# Substitutions in a minibinder against a bacterial GYD family protein

The target is a bacterial GYD family protein: MATFIVLIDFTDQGMRGIEDSPQRATAFRQAAGRAGVTVREVYWTLGGHDGVLILEAPDDVSVAAALVALGRLGNVRTHALRAFGPDEVQSILAKVV

The starting minibinder is: SDEEIDELVDEVADEYGFSEEDREKLRDALLEAAEMGVGDIAAPYIIYSAFFSAMKDAGNDKSEEEILEDGDEVIDRFEELL

Folding the sequences together gives this model.
Amino acid sequence: MATFIVLIDFTDQGMRGIEDSPQRATAFRQAAGRAGVTVREVYWTLGGHDGVLILEAPDDVSVAAALVALGRLGNVRTHALRAFGPDEVQSILAKVV
Amino acid sequence: SDEEIDELVDEVADEYGFSEEDREKLRDALLEAAEMGVGDIAAPYIIYSAFFSAMKDAGNDKSEEEILEDGDEVIDRFEELL
């Protein structure tokens, strides 16, 4: 399983319908789950971005498909980061010569 | 087919008391989802979004968990048409 951190920025459309944002997040969690993408955490944030998703998925293609689905409704733009936990970092470092 | 989708929309809209506006939004969502193909995550997401919005507008006295379960059934019925 791979972890992704997704930074969320609302579009103008997404801000105008902000009251529906929690419902849209629930819909996404359910839809992503049917495709094997687990939405572990959802946060609405202050500062440089409007929200954060923490995803776990079997591969990057599954995450890409989920984020295309999320983005094509026009409420958010997404910026995905592949995140590595401590054990994964140790495995990466073992490969450095 | 479009005819099977129309029947599903009518059944769901009548069952939950959707307005004509929400009926059309659900219809549009199902037609768009059908174009995406089987197994696409976008299809369920579009359907859930339209269904949840319509359930809220209709003033249904269901818990969020019940609405999610009903939405899962709509998705399953839709997928059987494909």
């Amino acid at each position: 399983m791979a972890t992704f951190i997704v930074l969320i920025d609302f579009t103008d459309q997404g801000m105008r319908g902000i009251e529906d944002s929690p419902q849209r997040a629930t819909a996404f969690r359910q839809a992503a789950g049917r495709a094997g993408v687990t939405v572990r955490e959802v946060y609405w944030t202050l500062g440089g971005h409007d929200g954060v998703l923490i995803l776990e998925a079997p591969d990057d293609v599954s995450v890409a498909a989920a984020l295309v689905a999320l983005g094509r409704l026009g409420n958010v733009r997404t910026h995905a980061l592949r995140a590595f936990g401590p054990d994964e970092v140790q495995s990466i470092l073992a490969k450095v010569v | 087919s479009d005819e099977e989708i129309d029947e599903l929309v009518d059944e769901v809209a009548d069952e939950y008391g959707f307005s004509e506006e929400d009926r059309e939004k659900l219809r549009d969502a199902l037609l768009e989802a059908a174009e995406m193909g089987v197994g696409d995550i976008a299809a369920p997401y579009i359907i859930y979004s339209a269904f949840f919005s319509a359930m809220k507008d209709a003033g249904n006295d269901k818990s969020e968990e019940e609405i999610l379960e009903d939405g899962d059934e709509v998705i399953d019925r839709f997928e059987e048409l494909l």

All structures and binding changes described here are computed predictions, and none has been confirmed by measurement.

## 1. L68F

The model predicts impaired binding for L68F. In the starting binder, L68 on helix 4 rests against target Q30. The variant has no reliable bound structure, so poor accommodation of the rigid ring is only a possible explanation.

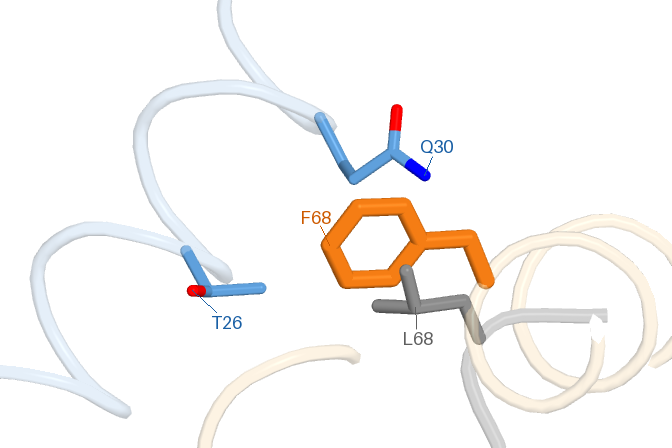
L68F beside target T26 and Q30, with the old side chain gray, the new one orange and target residues blue. Here and below, any dashes link polar atoms that lie close in one sampled model; some don't hold up in repeat predictions, and the text doesn't count them.

## 2. I41A

I41A pushes predicted binding downward. Binder I41, on helix 3, covers target A31, A32, A35, A65 and A66. The variant cannot be placed confidently, probably because a lone methyl group leaves much of this nonpolar patch uncovered.

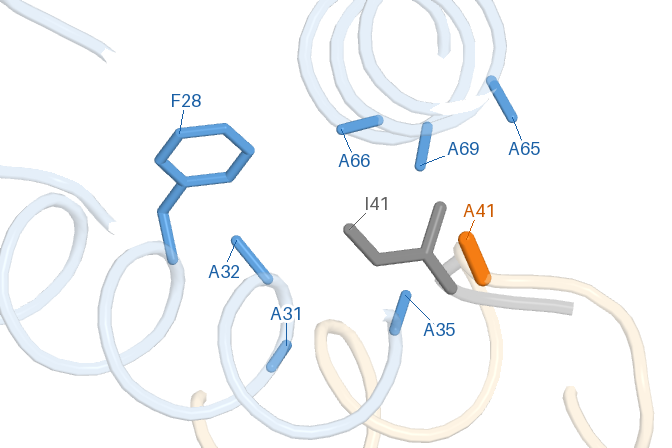
I41A with target F28, A31, A32, A35, A65, A66 and A69.

## 3. E64K+D72A

Once E64K+D72A is made, the modelled interaction is weakened. On binder helix 4, E64 hydrogen-bonds to target T26, while D72 only grazes target Q30 and R34. Losing both carboxylates may spoil the polar match, but no dependable complex emerges and neither substitution is isolated.

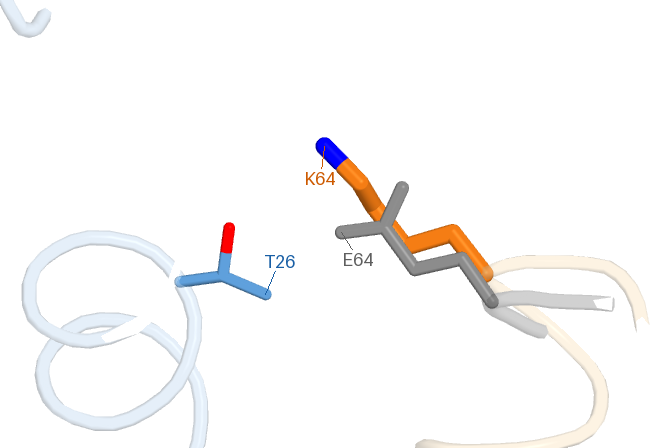
E64K beside target T26.

## 4. Y48F+F52Y

Predicted engagement of the target is about unchanged for Y48F+F52Y, so the starting sequence remains the working design. On binder helix 3, F48 keeps target A27 and Q30 but releases A31 and R34, and Y52 keeps target Q23 and T26 but releases A27. Retaining both aromatic rings may preserve enough packing.

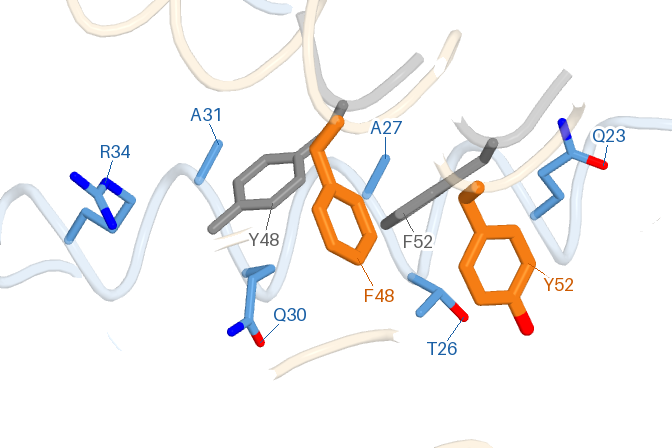
Y48F+F52Y with target Q23, T26, A27, Q30, A31 and R34.

## 5. I75V

The predicted effect of I75V on binding is strongly favorable, and it becomes the working design. Both side chains touch target R34 from helix 4.

Elsewhere, binder D40 gains a salt bridge to target R72, binder A42 also meets that arginine, and binder I41 reaches target A69. Binder E64 loses its hydrogen bond to target T26. Removing one carbon may let the helices settle differently against the target.

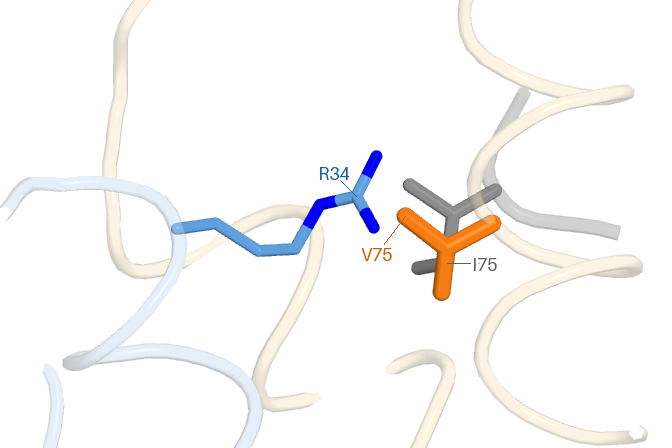
I75V beside target R34.

## 6. Y48R

The model predicts greatly impaired binding for Y48R. In the working design, Y48 lies across target A27, Q30, A31 and R34 and hydrogen-bonds to the last. The variant yields no credible pose, plausibly because arginine removes the ring and brings positive charge toward target R34.

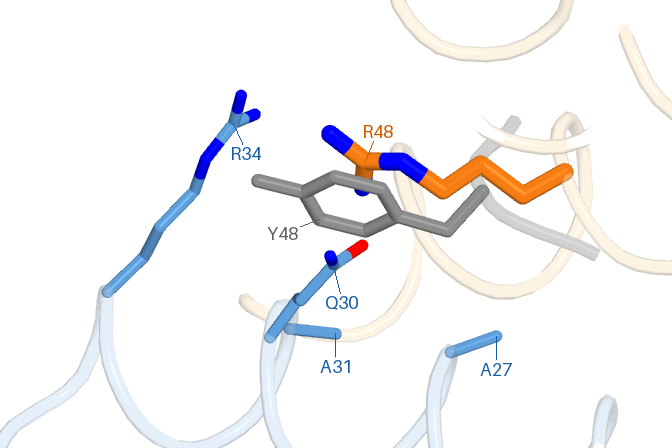
Y48R with target A27, Q30, A31 and R34.

## 7. I41V+Y45I+Y48F+D72E

I41V+Y45I+Y48F+D72E pushes predicted binding sharply downward. Beforehand, binder I41 covers the alanine patch and binder Y45 contacts target A27, F28, A69, L70 and L73. Binder Y48 and D72 hydrogen-bond to target R34 and Q30, respectively. Smaller side chains at 41 and 45 may underfill the hydrophobic center, but the new arrangement is uncertain and the effects are inseparable.

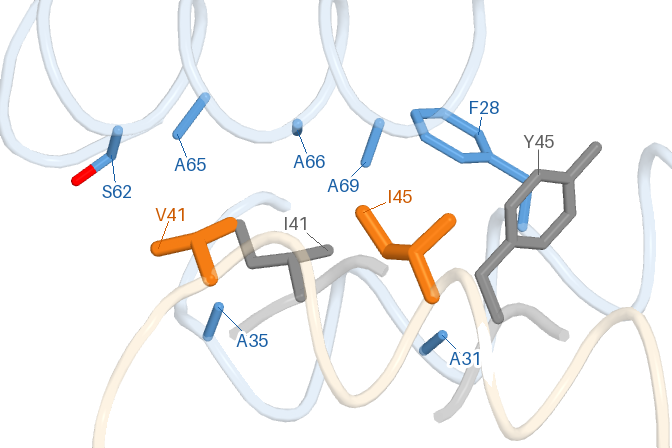
I41V+Y45I with target residues including F28, A31, A35, A66 and A69.

## 8. F52V

With F52V, the computed interaction is weakened. Binder F52 spans target T26, A27 and Q30, whereas V52 meets only target Q23. Binder E64 regains its hydrogen bond to target T26, but the salt bridge to target R72 disappears. Valine seems too small to replace the ring along this helix.

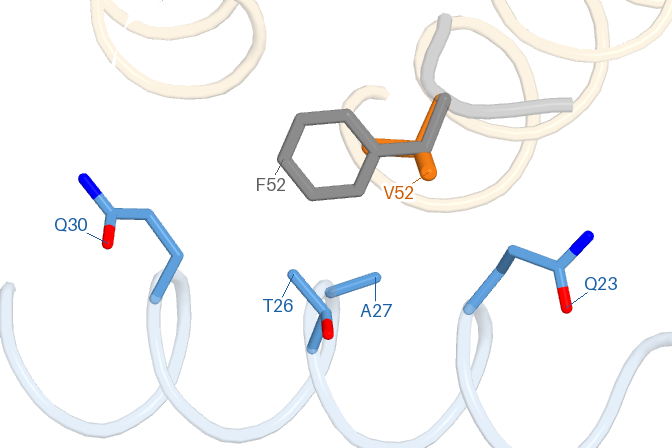
F52V with target Q23, T26, A27 and Q30.

## 9. F52L+V75Y

Predicted engagement wanes for F52L+V75Y. Binder L52 retains target T26 and A27 but loses Q30. Binder Y75 still touches target R34, which trades a salt bridge with binder E79 for one with binder D72. Reduced coverage at 52, added bulk at 75 or both could be responsible.

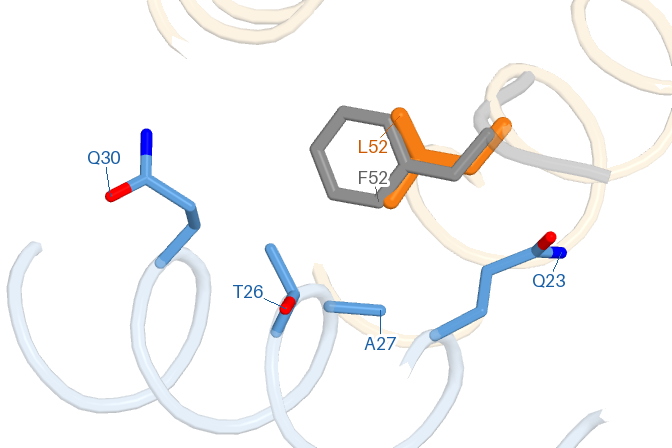
F52L with target Q23, T26, A27 and Q30.

## 10. M36N+I41A+P44V+V75I

The computed effect of M36N+I41A+P44V+V75I is strongly unfavorable. Binder M36, on helix 2, only brushes target R72, and binder P44 meets target A31 and R34. The design also trims I41 over the alanine patch and restores isoleucine beside target R34, both disfavored in earlier comparisons. Without a trustworthy complex, the cause remains unassigned.

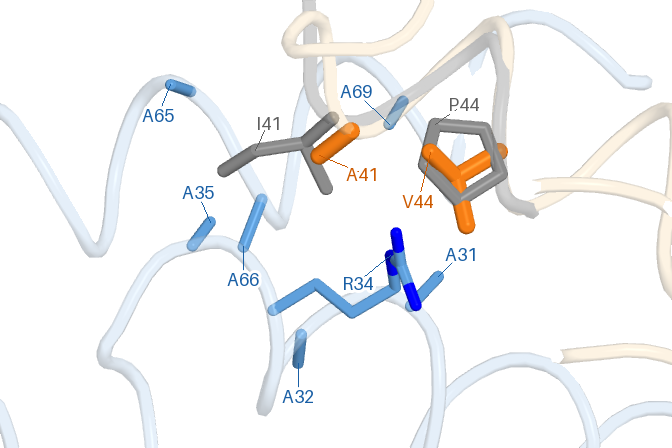
I41A+P44V with target A31, A32, R34, A35, A65, A66 and A69.

## 11. Y48W

The model predicts much poorer binding for Y48W. Tryptophan stays aromatic but lacks the tyrosine hydroxyl, the likely hydrogen-bond partner of target R34. No convincing pose results, which suggests that the larger ring fits poorly over target A27 and A31.

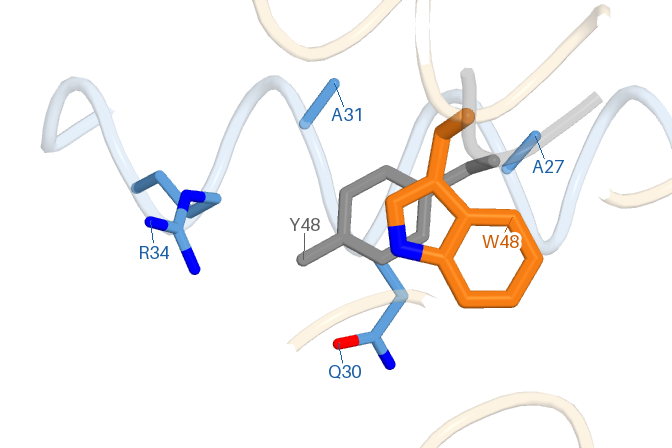
Y48W with target A27, Q30, A31 and R34.

## 12. P44H

P44H pushes predicted binding upward and joins I75V in the working design. Like proline, H44 on binder helix 3 contacts target A31 and R34. Salt bridges from binder D40 to target R72 and from binder E79 to target R34 are lost, so the contacts do not explain the gain. Restoring a backbone NH may benefit the helix.

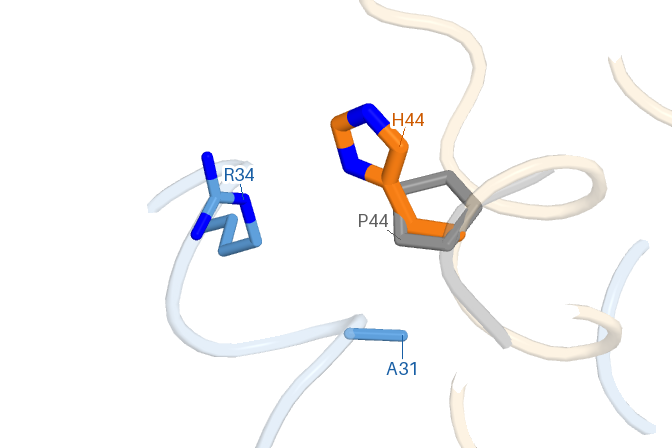
P44H beside target A31 and R34.

## 13. G39D+A42S+S53T+D57R

Once G39D+A42S+S53T+D57R is made, the modelled interaction is strengthened, and all four substitutions carry forward. On binder helix 3, R57 forms a salt bridge with target D20, where D57 had no stable contact. Binder T53 skims target D20 as well as Q23, binder S42 keeps the contact with target A69, and loop position 39 stays off the interface.

Binder E79 also regains its bridge to target R34. The new charge pair at 57 is a plausible contributor, although it is not tested alone.

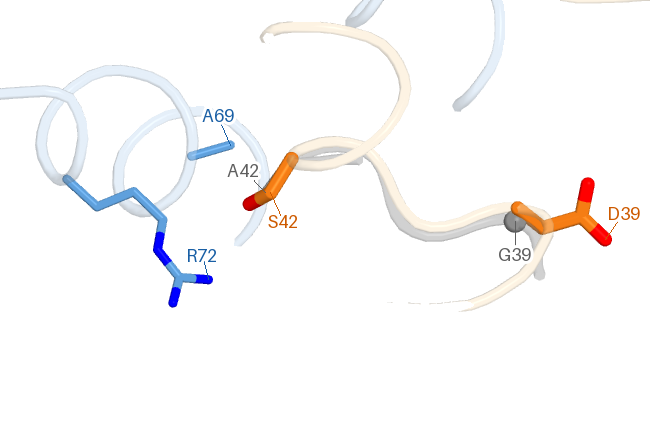
G39D+A42S with target A69 and R72.

## 14. I41L+L68E

Predicted engagement declines for I41L+L68E. Binder L41 exchanges target A32 for A35. Binder E68 keeps target Q30, adding a backbone hydrogen bond there and packing against target T26. These extra contacts do not account for the decline; leucine's different branching may suit the alanine patch less well.

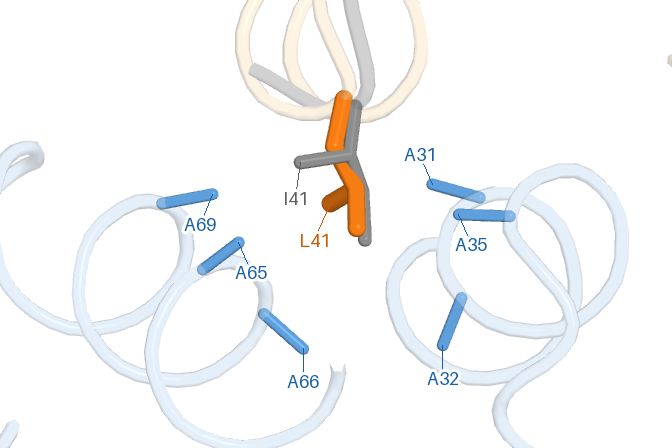
I41L with target A31, A32, A35, A65, A66 and A69.

## 15. V38A+S42A+L68E+E79A

The predicted effect of V38A+S42A+L68E+E79A is roughly neutral, and the working design is retained. Binder loop position 38 makes no lasting contact, and position 42 still meets target A69. Binder E68 adds target T26, while A79 gives up the bridge to target R34. The effects may be small or may cancel.

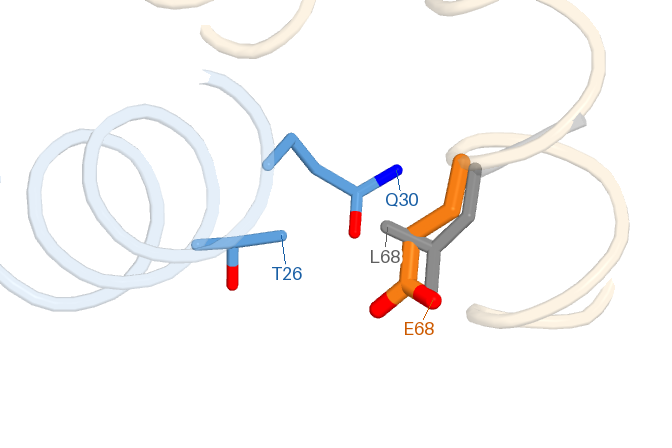
L68E beside target T26 and Q30.

## 16. L68S+D72A+V75R+E79P

The model predicts severely impaired binding for L68S+D72A+V75R+E79P. Binder S68 and A72 scarcely reach target Q30, losing packing and a hydrogen bond, respectively. Binder R75 puts positive charge beside target R34, which loses its contacts with binder Y48 and position 79. Repulsion, lost contacts and a proline in helix 4 could all contribute.

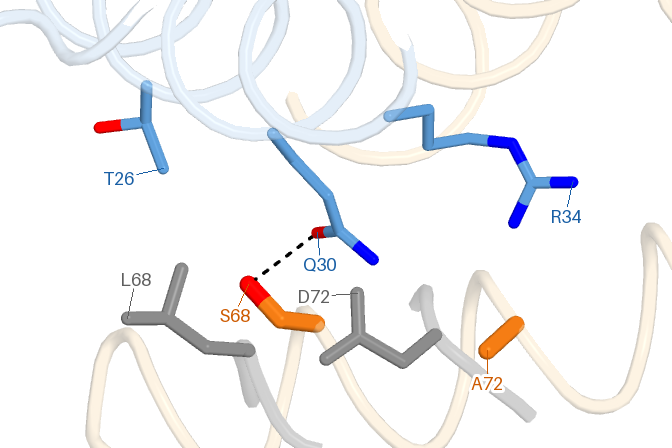
L68S+D72A with target T26, Q30 and R34.

## 17. Y45W+K56Y+D72E+D76Y

Y45W+K56Y+D72E+D76Y drives predicted binding far downward. Binder W45 keeps the tyrosine's partners and adds a hydrogen bond to the backbone of target R24. Binder E72 gains a salt bridge to target R34, but D76Y removes one, and K56Y loosens the contact with target Q23. Binder Y48 also loses its hydrogen bond. The added bulk may disturb the surrounding fit.

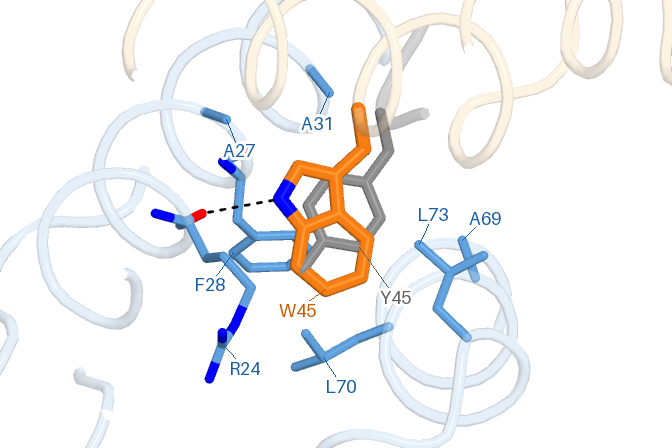
Y45W with target R24, A27, F28, A31, A69, L70 and L73.

## 18. K56A+L68I

With K56A+L68I, the computed interaction is strengthened, and this becomes the working design. Binder A56 still touches target Q23, while I68 covers target T26 in addition to Q30. Binder T53 now sits against target D20 and Q23. Together, the substitutions appear to allow closer packing at this end of the site.

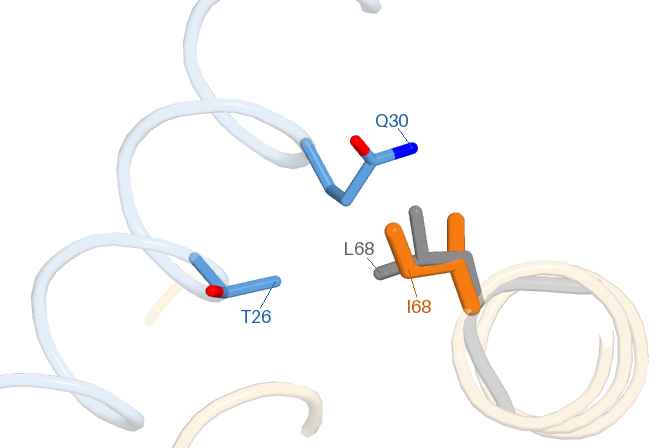
L68I beside target T26 and Q30.

## 19. I41L+Y45F+I46A+T53S

Predicted engagement weakens for I41L+Y45F+I46A+T53S. Binder F45 keeps the tyrosine's contacts, but L41 loses target A32 and A69. I46A removes a contact with target L73, and T53S leaves only a light touch on target D20 and Q23. Thinner packing along helix 3 is a likely explanation.

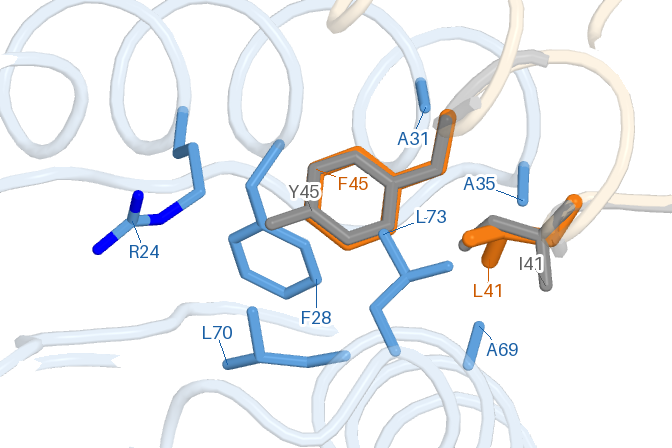
I41L+Y45F with target R24, F28, A31, A35, A69, L70 and L73.

## Final design

Design 18 is the best overall, with far better predicted binding than the start and a confidently modelled interface. It carries G39D+A42S+P44H+S53T+K56A+D57R+L68I+I75V.

Its sequence is: SDEEIDELVDEVADEYGFSEEDREKLRDALLEAAEMGVDDISAHYIIYSAFFTAMARAGNDKSEEEIIEDGDEVVDRFEELL

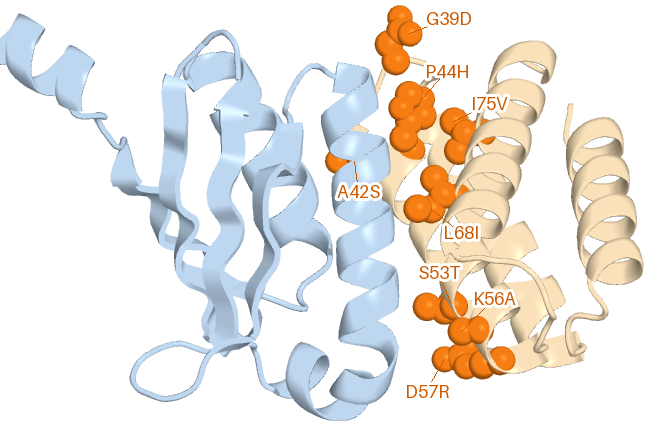
The final complex, with the target pale blue, the binder pale orange and side chains that differ from the start as orange spheres.

## What the predictions favor

The predictions favor a hydrophobic center on binder helix 3, with isoleucine at 41 over the target's alanines and a single aromatic ring at 45 against target F28, L70 and L73. Tyrosine at 48 and phenylalanine at 52 extend this surface, and histidine is preferred to proline at 44.

Around the center, the favored design places small V75 and acidic D76 and E79 beside target R34, with I68 and D72 at target Q30. Binder T53 and A56 meet target Q23, and binder R57 pairs with target D20. Of these choices, only V75 is isolated by a single substitution.

The predictions argue against alanine at 41, valine at 52, arginine or tryptophan at 48 and phenylalanine at 68. Combined substitutions also suggest avoiding leucine at 41 and bulk or positive charge at 75.